# Antibody Fv edits against a Micromonas Complex 1 LYR protein domain-containing protein

Target, the Complex 1 LYR protein domain-containing protein from Micromonas: MSSAGLVFYREVCRAIRKLPKDTQSYYRVVAREKVVAHRDEDEPERIGKIIQRSREDVAWVLKKYSPTKDA

Starting Fv, numbered sequentially along each chain: VH: QVQLQQSGPELVKPGASVKISCKASGYTFTSYFMNWVKQRPGQGLEWIGRILPSADFTNYSEKFKGKATLTADKSSSTAYMHLSSLTSVDSAVYFCARDELTFLVSTPMDYWGQGTSVTVSS VL: DILLTQSPAILSVSPGERVSLSCRASQSIDKMVHWYQQRTNGSPRPLIKYATELLSGIPSRFSGSGSGTDFTLNINSVESEDIADYFCQQDYDLKATFGAGTKLELK

Modelled complex:
């Protein structure tokens, strides 16, 4: 349960390192807060929904800062 | 029920400082950004900055760096804004407003305080 | 810095008219625009999030459109309680910048 959350958080942290340096502290803080807010969640279906929504945000943020077409 | 209750009006002299409070209730104070917004009479809204109380993390508008300092007291669910070296351009209504954290994307400011009037008179 | 330009500054309309309020961004911000209403002596309240999504409790006569740089708030049949200032706000660059606002008046 917490294992899936920790694996996902590490994935998010790797994604954040790809962002411009002046944005990384913001995204690291909000990602950590969101993980902490759900740390006691243990129902697999709710955990899956939380992770799916979070992946959508990560994808959005990565696209926001990506170079056009040569990424 | 979400409520943001701000401290009362301030009348201060040029060069003084003021500390405005915003007491939150009806939600988990530490999990939402608290924003501060300035509105001069008959004018628009200016974003000052935001604080995430759980992490004591602040993000400021460049215009207000050195003017405003944001803090929070988690035990009383109260956000504070300290304004220093006041001049006439600082006379305004100041609002606190929360926004919800999604994972990485902020939402609009959904609940606002009633505003605190600060008047700097010479 | 991302600038939001709202037009017109003042809009005078008759009750029942359809109105459109413009917000233009100085660079593309995708759909990262929110709209607020502020009545006289009141605090702002959100109407529309992410350019097009109507918030709960907001009358269906309000709608939003746009993406990129050009955004519009529509009121399809203005009512007297709609007399207020309207602001757009962006958060694309992690700084919650507001436009200067449009004042909506009844004729």
């Amino acid at each position: 349960m917490s294992s899936a959350g920790l694996v996902f958080y590490r994935e998010v942290c790797r994604a954040i390192r790809k962002l411009p340096k002046d944005t990384q502290s913001y995204y690291r803080v909000v990602a950590r807060e969101k993980v902490v807010a759900h740390r006691d969640e243990d129902e697999p279906e709710r955990i899956g929904k939380i992770i799916q929504r979070s992946r959508e945000d990560v994808a959005w943020v990565l696209k926001k800062y990506s170079p056009t077409k040569d990424a | 029920q979400v409520q943001l209750q701000q401290s009362g009006p301030e009348l201060v002299k040029p060069g003084a400082s003021v500390k405005i409070s915003c007491k939150a209730s009806g939600y988990t104070f530490t999990s939402y950004f608290m924003n501060w917004v300035k509105q001069r009479p008959g004018q628009g809204l200016e974003w000052i900055g935001r604080i995430l109380p759980s992490a004591d993390f602040t993000n400021y508008s460049e215009k207000f760096k050195g003017k405003a300092t944001l803090t929070a007291d988690k035990s009383s669910s109260t956000a504070y804004m300290h304004l220093s070296s006041l001049t006439s351009v600082d006379s305004a209504v100041y609002f606190c407003a929360r926004d919800e954290l999604t994972f990485l994307v902020s939402t609009p400011m959904d609940y606002w305080g009633q505003g605190t009037s600060v008047t700097v008179s010479s | 810095d991302i600038l939001l330009t709202q037009s017109p500054a003042i809009l005078s309309v008759s009750p029942g008219e359809r109105v459109s309020l413009s917000c233009r961004a100085s660079q593309s911000i995708d759909k990262m625009v929110h709209w607020y209403q502020q009545r006289t002596n009141g605090s702002p309240r959100p109407l529309i999030k992410y350019a097009t999504e109507l918030l709960s409790g907001i009358p269906s006569r309000f709608s939003g459109s746009g993406s990129g740089t050009d955004f519009t708030l529509n009121i399809n049949s203005v009512e007297s309680e709609d007399i207020a200032d309207y602001f757009c706000q962006q958060d694309y660059d992690l700084k919650a910048t507001f436009g200067a606002g449009t004042k909506l008046e009844l004729k």

All structures and binding effects described here, however plausible, were computed rather than measured.

## Heavy-chain V105A

Heavy-chain V105A, in CDR-H3, raised predicted affinity. Valine had packed against target W60, whereas alanine only grazed target Y26. Nearby, heavy-chain L104 took up the W60 contact and heavy-chain T102 gained a backbone hydrogen bond to target Y26, although heavy-chain F103 lost target F8 and S54. The loop's rearrangement may have mattered more than the alanine itself. This design became the parent sequence, the basis for further edits and comparisons.

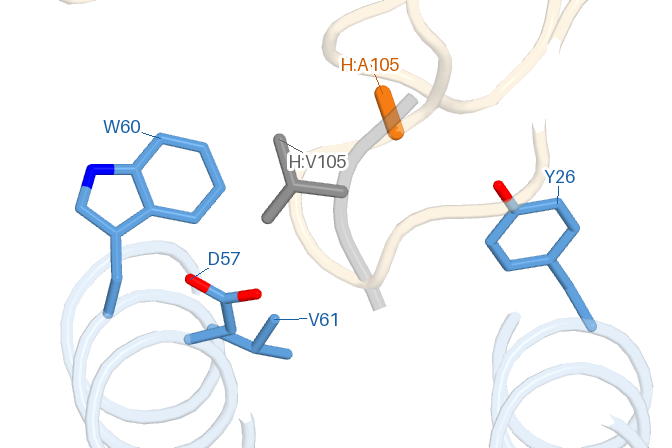
Heavy-chain V105A, with the old side chain in gray, the new one in orange, and target Y26, D57, W60 and V61 in blue. Each close-up shows one of several predicted models, with close polar atoms joined by dashes; the text counts only contacts that most of the models share.

## Heavy-chain L52Y + D99S + E100D

With heavy-chain L52Y + D99S + E100D, predicted binding was stronger. In CDR-H2, leucine had only packed against target E33; tyrosine also hydrogen-bonded to it and reached target V29. Positions 99 and 100 in CDR-H3 had no steady target contact before or after. The tyrosine offered the most visible explanation, but the step did not isolate it. All three edits entered the parent sequence.

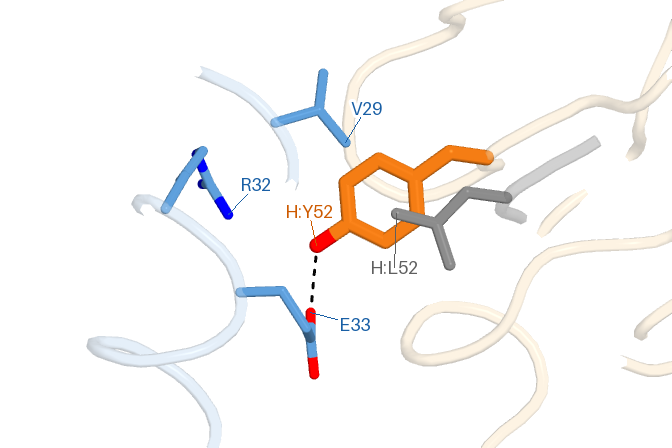
Heavy-chain L52Y beside target V29, R32 and E33.

## Heavy-chain F103V

Heavy-chain F103V was predicted to be deleterious. The CDR-H3 phenylalanine had lain among target V12, V30, A31, K34, D57 and V58, and valine retained only D57. It was probably too short to fill this largely nonpolar pocket between helices. F103 was kept.

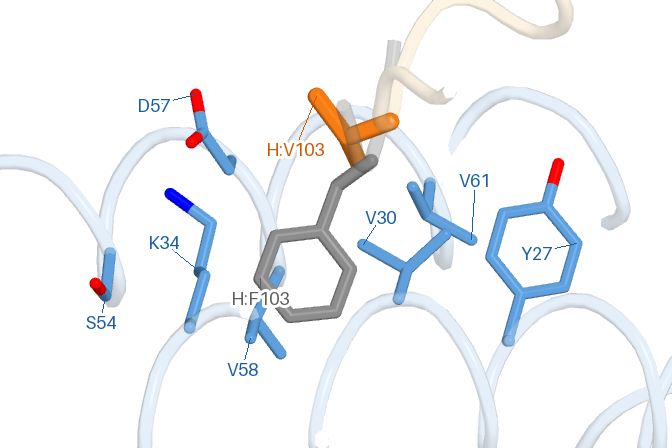
Heavy-chain F103V amid target residues including V30, K34, D57 and V58.

## Heavy-chain L104W + light-chain Y92D

Predicted affinity decreased with heavy-chain L104W + light-chain Y92D. Tryptophan kept leucine's contact with target W60 but lost target D57. In CDR-L3, aspartate preserved the backbone hydrogen bond to target K64 and added a salt bridge, while giving up tyrosine's packing on W60 and K64. The charge pair may not have repaid the lost packing, though either edit could have been responsible. Both were dropped.

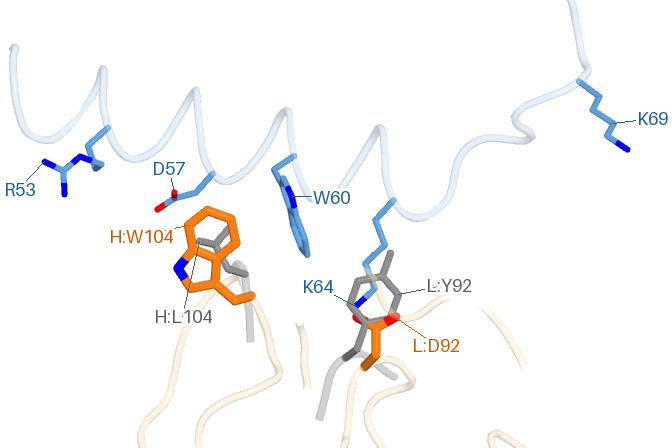
Light-chain Y92D and heavy-chain L104W near target D57, W60 and K64.

## Heavy-chain Y52R

Heavy-chain Y52R left the Fv less likely to bind, by the model. Arginine still touched target V29 and formed a salt bridge with target E33, in place of tyrosine's packing and hydrogen bond there. A ring lying against the glutamate seemed to suit this site better than a flexible opposite charge, so Y52 stayed.

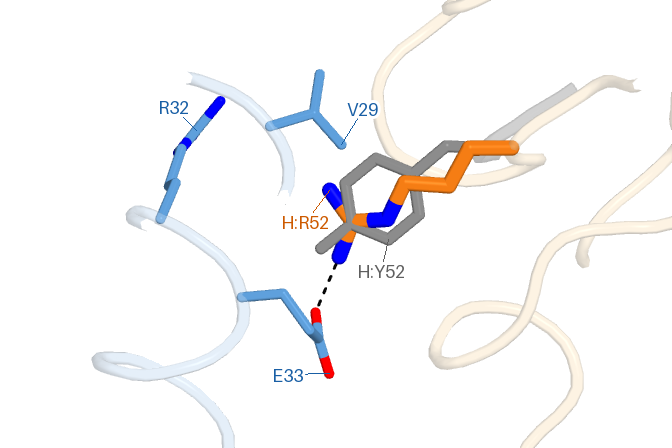
Heavy-chain Y52R with target V29, R32 and E33.

## Light-chain L94I

Light-chain L94I, in CDR-L3, weakened predicted binding and was discarded. Both isomers packed against target T23, Y26 and Y27, so their contacts did not explain the result. Isoleucine's branch next to the backbone may have fitted less comfortably.

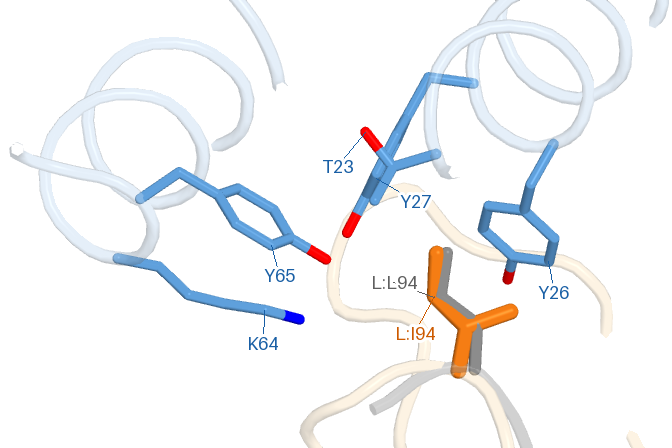
Light-chain L94I against target T23, Y26 and Y27.

## Heavy-chain A105L

Heavy-chain A105L was predicted to be roughly neutral. Leucine reached target D57 and W60, which alanine had not, and the binding pose shifted. Heavy-chain D100 gained a salt bridge with target K34, while heavy-chain Y52 lost its hydrogen bond to target E33. Gains and losses appeared to cancel, and the parent sequence retained alanine.

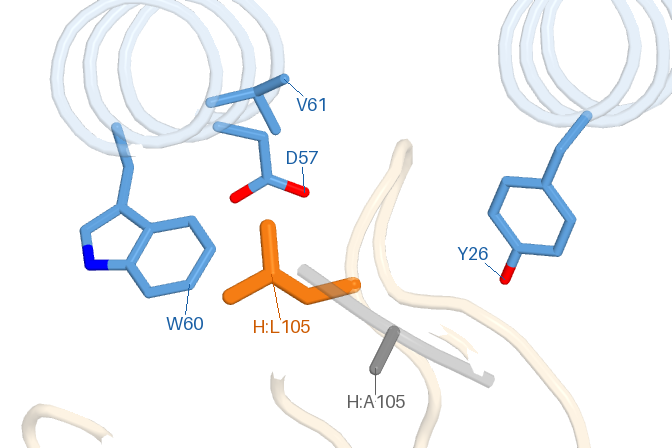
Heavy-chain A105L near target Y26, D57, W60 and V61.

## Heavy-chain Y52F + L104K

Predicted affinity was essentially unchanged by heavy-chain Y52F + L104K. Phenylalanine kept the packing on target V29 and E33 without the hydrogen bond, while heavy-chain S54 gained one to E33. Lysine still lay against target W60, presumably through its aliphatic stem, but lost target D57. Unless the edits offset each other, the ring at position 52 mattered more than its hydroxyl. Neither was adopted.

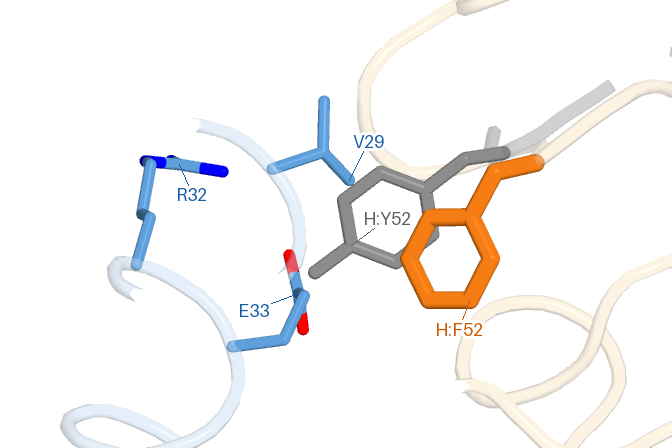
Heavy-chain Y52F next to target V29, R32 and E33.

## Heavy-chain F57N

Predicted affinity was lower after heavy-chain F57N. This CDR-H2 phenylalanine had covered target S25, Y26 and V29, whereas asparagine touched only V29. A small polar amide was probably a poor substitute for a broad ring on this helix face, and the edit was set aside.

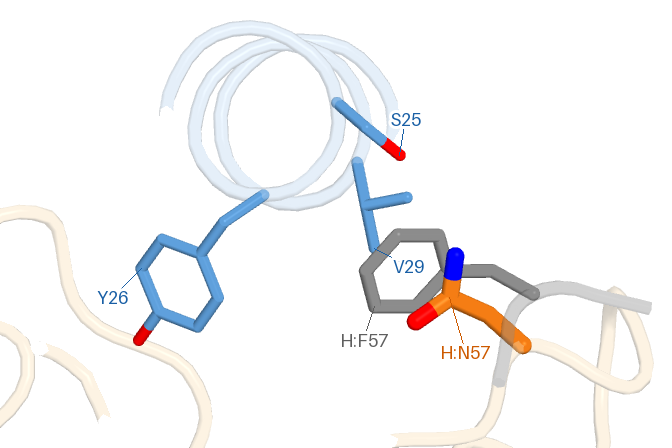
Heavy-chain F57N facing target S25, Y26 and V29.

## Heavy-chain S31L + light-chain S28R + Y92Q

Combining heavy-chain S31L with light-chain S28R + Y92Q reduced predicted affinity. In CDR-H1, leucine could not replace serine's hydrogen bond to target E33. Light-chain position 28, in CDR-L1, had no steady contact either way. Glutamine maintained tyrosine's interactions with target K64 but lost target W60. Either loss could have contributed, and none of the edits was kept.

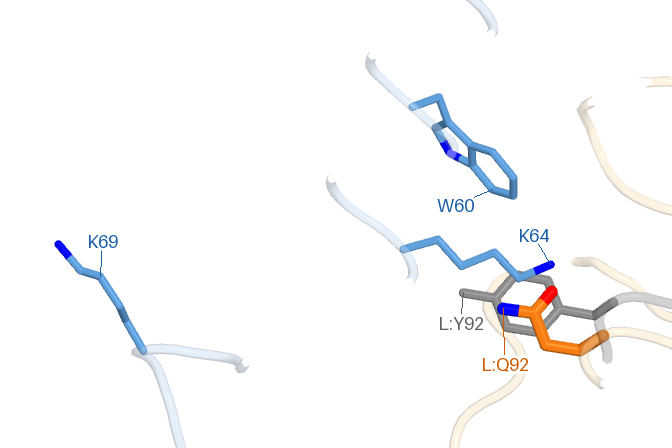
Light-chain Y92Q with target W60, K64 and K69.

## Heavy-chain Y52L + S106I + light-chain Y92F

Heavy-chain Y52L + S106I + light-chain Y92F made binding less likely, by the model. Leucine packed on target V29 and E33 but lacked tyrosine's hydrogen bond. At CDR-H3 position 106, a backbone hydrogen bond to target Y26 gave way to packing. Light-chain F92 reproduced tyrosine's contacts with target W60 and K64, which made the heavy-chain edits the likelier causes. The parent sequence was unchanged.

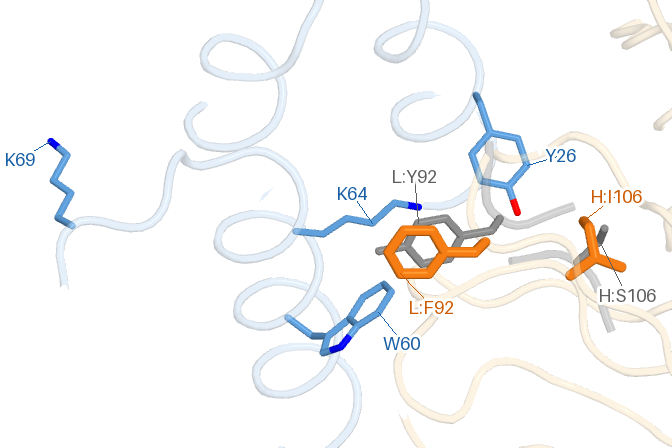
Light-chain Y92F and heavy-chain S106I with target Y26, W60 and K64.

## Heavy-chain F57S + L101K

Predicted binding was much weaker with heavy-chain F57S + L101K, and both were rejected. Serine hydrogen-bonded to target S25 but surrendered the ring's packing on S25, Y26 and V29. In CDR-H3, lysine kept leucine's contacts with target V30 and E33 and exchanged V29 for Y26, without forming a salt bridge. Losing the ring while bringing a charge onto the same largely nonpolar face may explain the size of the drop.

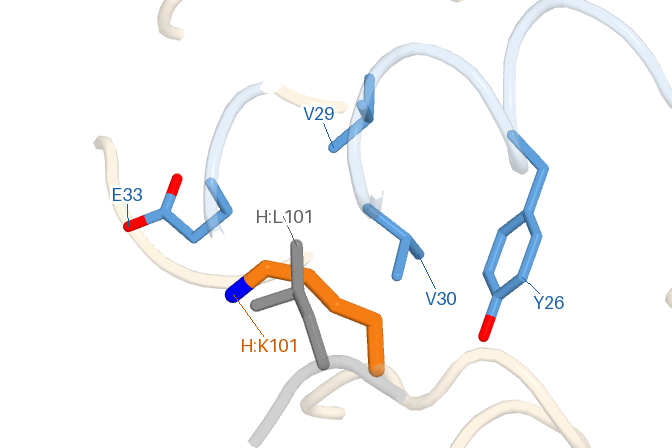
Heavy-chain L101K alongside target Y26, V29, V30 and E33.

## Heavy-chain L104G

Heavy-chain L104G lowered predicted affinity and was not retained. Leucine had packed against target D57 and W60, while glycine merely brushed these and V61. Removing the side chain probably left a gap and loosened the loop.

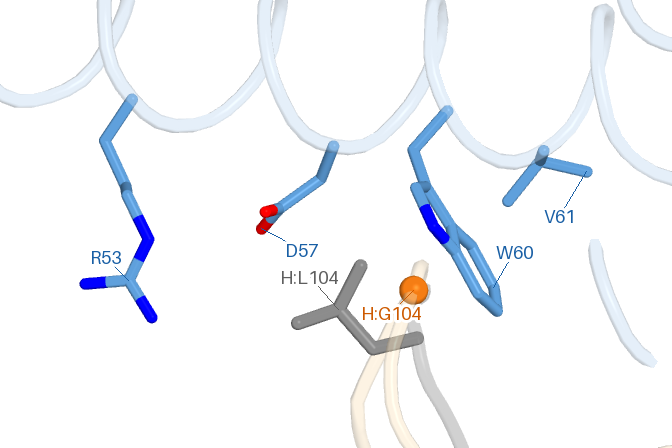
Heavy-chain L104G near target R53, D57, W60 and V61.

## Heavy-chain F57E

The model rated heavy-chain F57E as deleterious to binding. Like asparagine, glutamate held on to target V29 but lost S25 and Y26, and it found no charged partner. Heavy-chain R50 gained packing on target Y26, apparently too little to replace the ring. F57 remained.

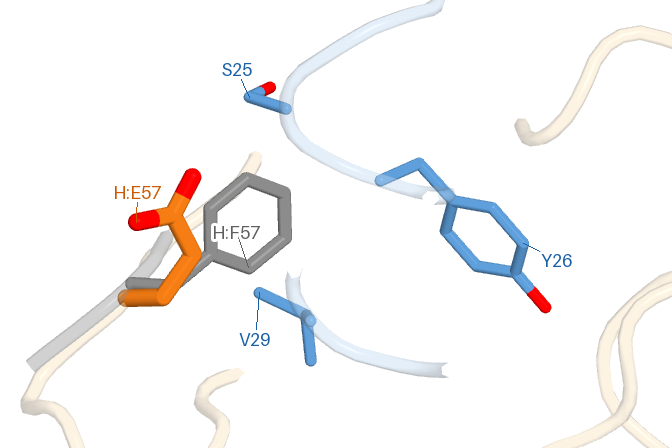
Heavy-chain F57E opposite target S25, Y26 and V29.

## Heavy-chain S31Y

With heavy-chain S31Y, predicted binding weakened. Serine's hydrogen bond to target E33 disappeared, and tyrosine made no steady target contact. The larger residue seemed unable to place its hydroxyl usefully, so serine was kept.

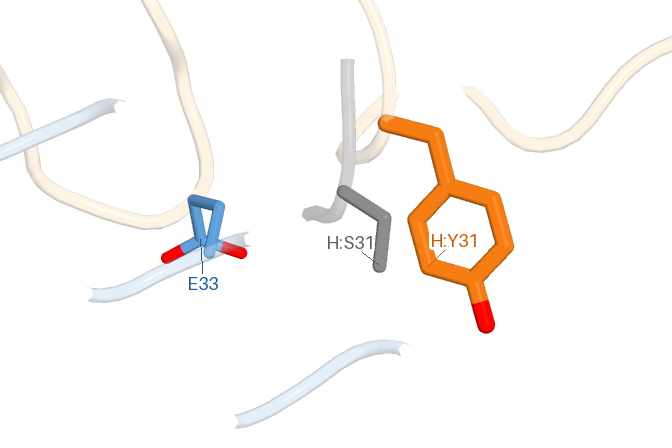
Heavy-chain S31Y and target E33.

## Heavy-chain T102Q + S106F

Heavy-chain T102Q + S106F caused a large decrease in predicted affinity. Both original CDR-H3 residues had made backbone hydrogen bonds to target Y26. Glutamine preserved its bond, but phenylalanine had no steady target contact. Added bulk may have disturbed the loop, although the contacts did not account for so large an effect. Neither edit went forward.

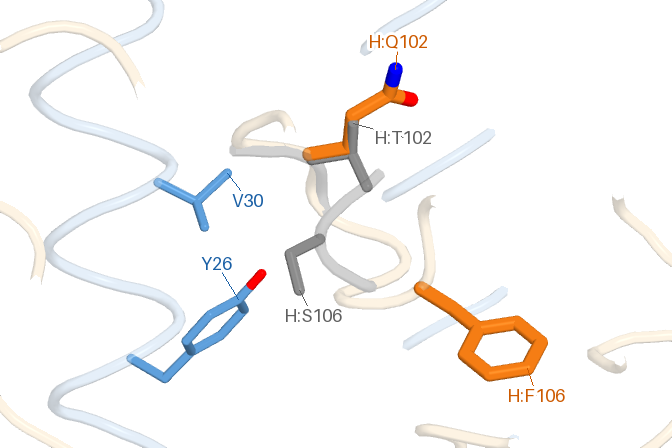
Heavy-chain T102Q + S106F near target Y26 and V30.

## Heavy-chain A105I + light-chain K95L

Predicted affinity increased with heavy-chain A105I + light-chain K95L. Where alanine had grazed target Y26, isoleucine packed against target D57 and W60. Light-chain position 95, in CDR-L3, had no steady contact before or after. The pose shifted: heavy-chain F33 regained target V30, and heavy-chain S54 and A55 engaged target E33 as heavy-chain S31 and Y52 lost their hydrogen bonds to it. Leucine at heavy-chain 105 had made similar contacts without a gain, so isoleucine's shape, an indirect effect of K95L, or both could have helped. Both edits joined the parent sequence.

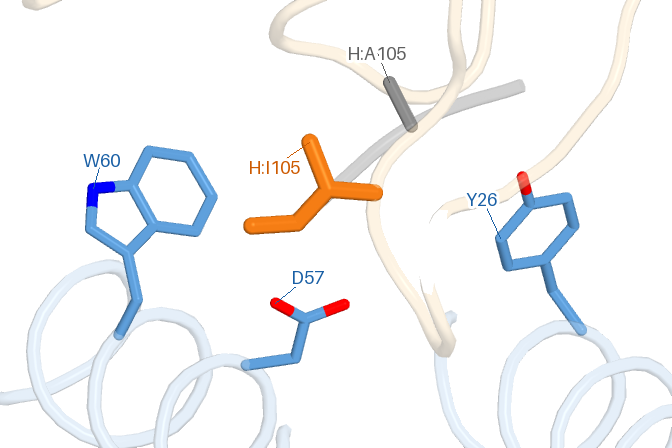
Heavy-chain A105I with target Y26, D57 and W60.

## Heavy-chain R50I

Heavy-chain R50I, in CDR-H2, gave weaker predicted binding. Arginine had only skimmed target Y26, and isoleucine made no steady contact. Elsewhere, heavy-chain F33 lost target Y26, light-chain D30 lost target W60 and light-chain L94 lost target T23. Arginine may therefore have supported the surrounding loops, and it was retained.

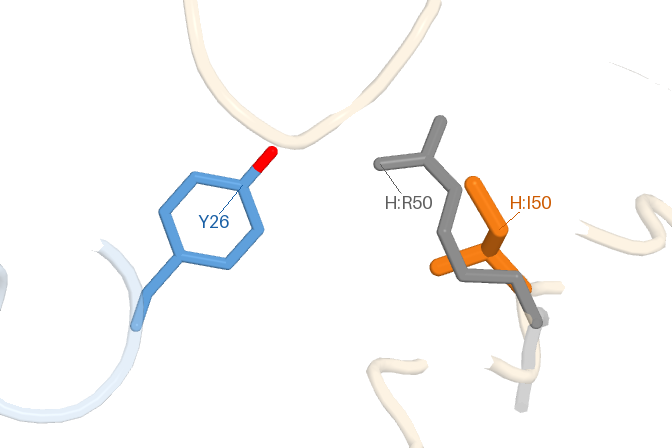
Heavy-chain R50I beside target Y26.

## The final design and the target's preferences

The best design came from the A105I + K95L step. Relative to the start, it carried heavy-chain L52Y + D99S + E100D + V105I and light-chain K95L. Its predicted binding was far stronger, and its interface was modelled with confidence.

Final sequence: VH: QVQLQQSGPELVKPGASVKISCKASGYTFTSYFMNWVKQRPGQGLEWIGRIYPSADFTNYSEKFKGKATLTADKSSSTAYMHLSSLTSVDSAVYFCARSDLTFLISTPMDYWGQGTSVTVSS VL: DILLTQSPAILSVSPGERVSLSCRASQSIDKMVHWYQQRTNGSPRPLIKYATELLSGIPSRFSGSGSGTDFTLNINSVESEDIADYFCQQDYDLLATFGAGTKLELK

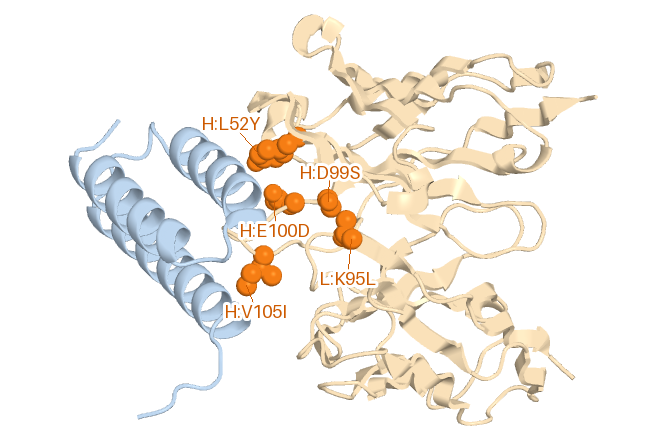
The final complex, with the target in pale blue, the Fv in pale orange and side chains that differ from the start as orange spheres.

The predictions favored a hydrophobic CDR-H3 tip set between the target's helices. Heavy-chain F103 supplied a large ring for the pocket around target F8, V12, A31, V35 and V58, and heavy-chain L104 covered target Y27 and V61. Both made backbone hydrogen bonds to target D57, and shrinking either was unfavorable. Heavy-chain position 105 was more permissive, ending as an isoleucine against target W60.

Around this core, the predictions favored aromatic residues at heavy-chain 57, over target Y26 and V29, and heavy-chain 52, against target E33. On the other side they favored leucine at light-chain 94 and, less certainly, a ring at light-chain 92 spanning target W60 and K64. Serine at heavy-chain 31 and arginine at heavy-chain 50 were worth preserving despite little direct contact in the final pose.

The changes to avoid were polar replacements for heavy-chain F57 and, on the evidence of combined edits only, bulky residues at heavy-chain 106. Salt bridges to target E33 or K64 that came at the expense of aromatic packing brought no predicted benefit.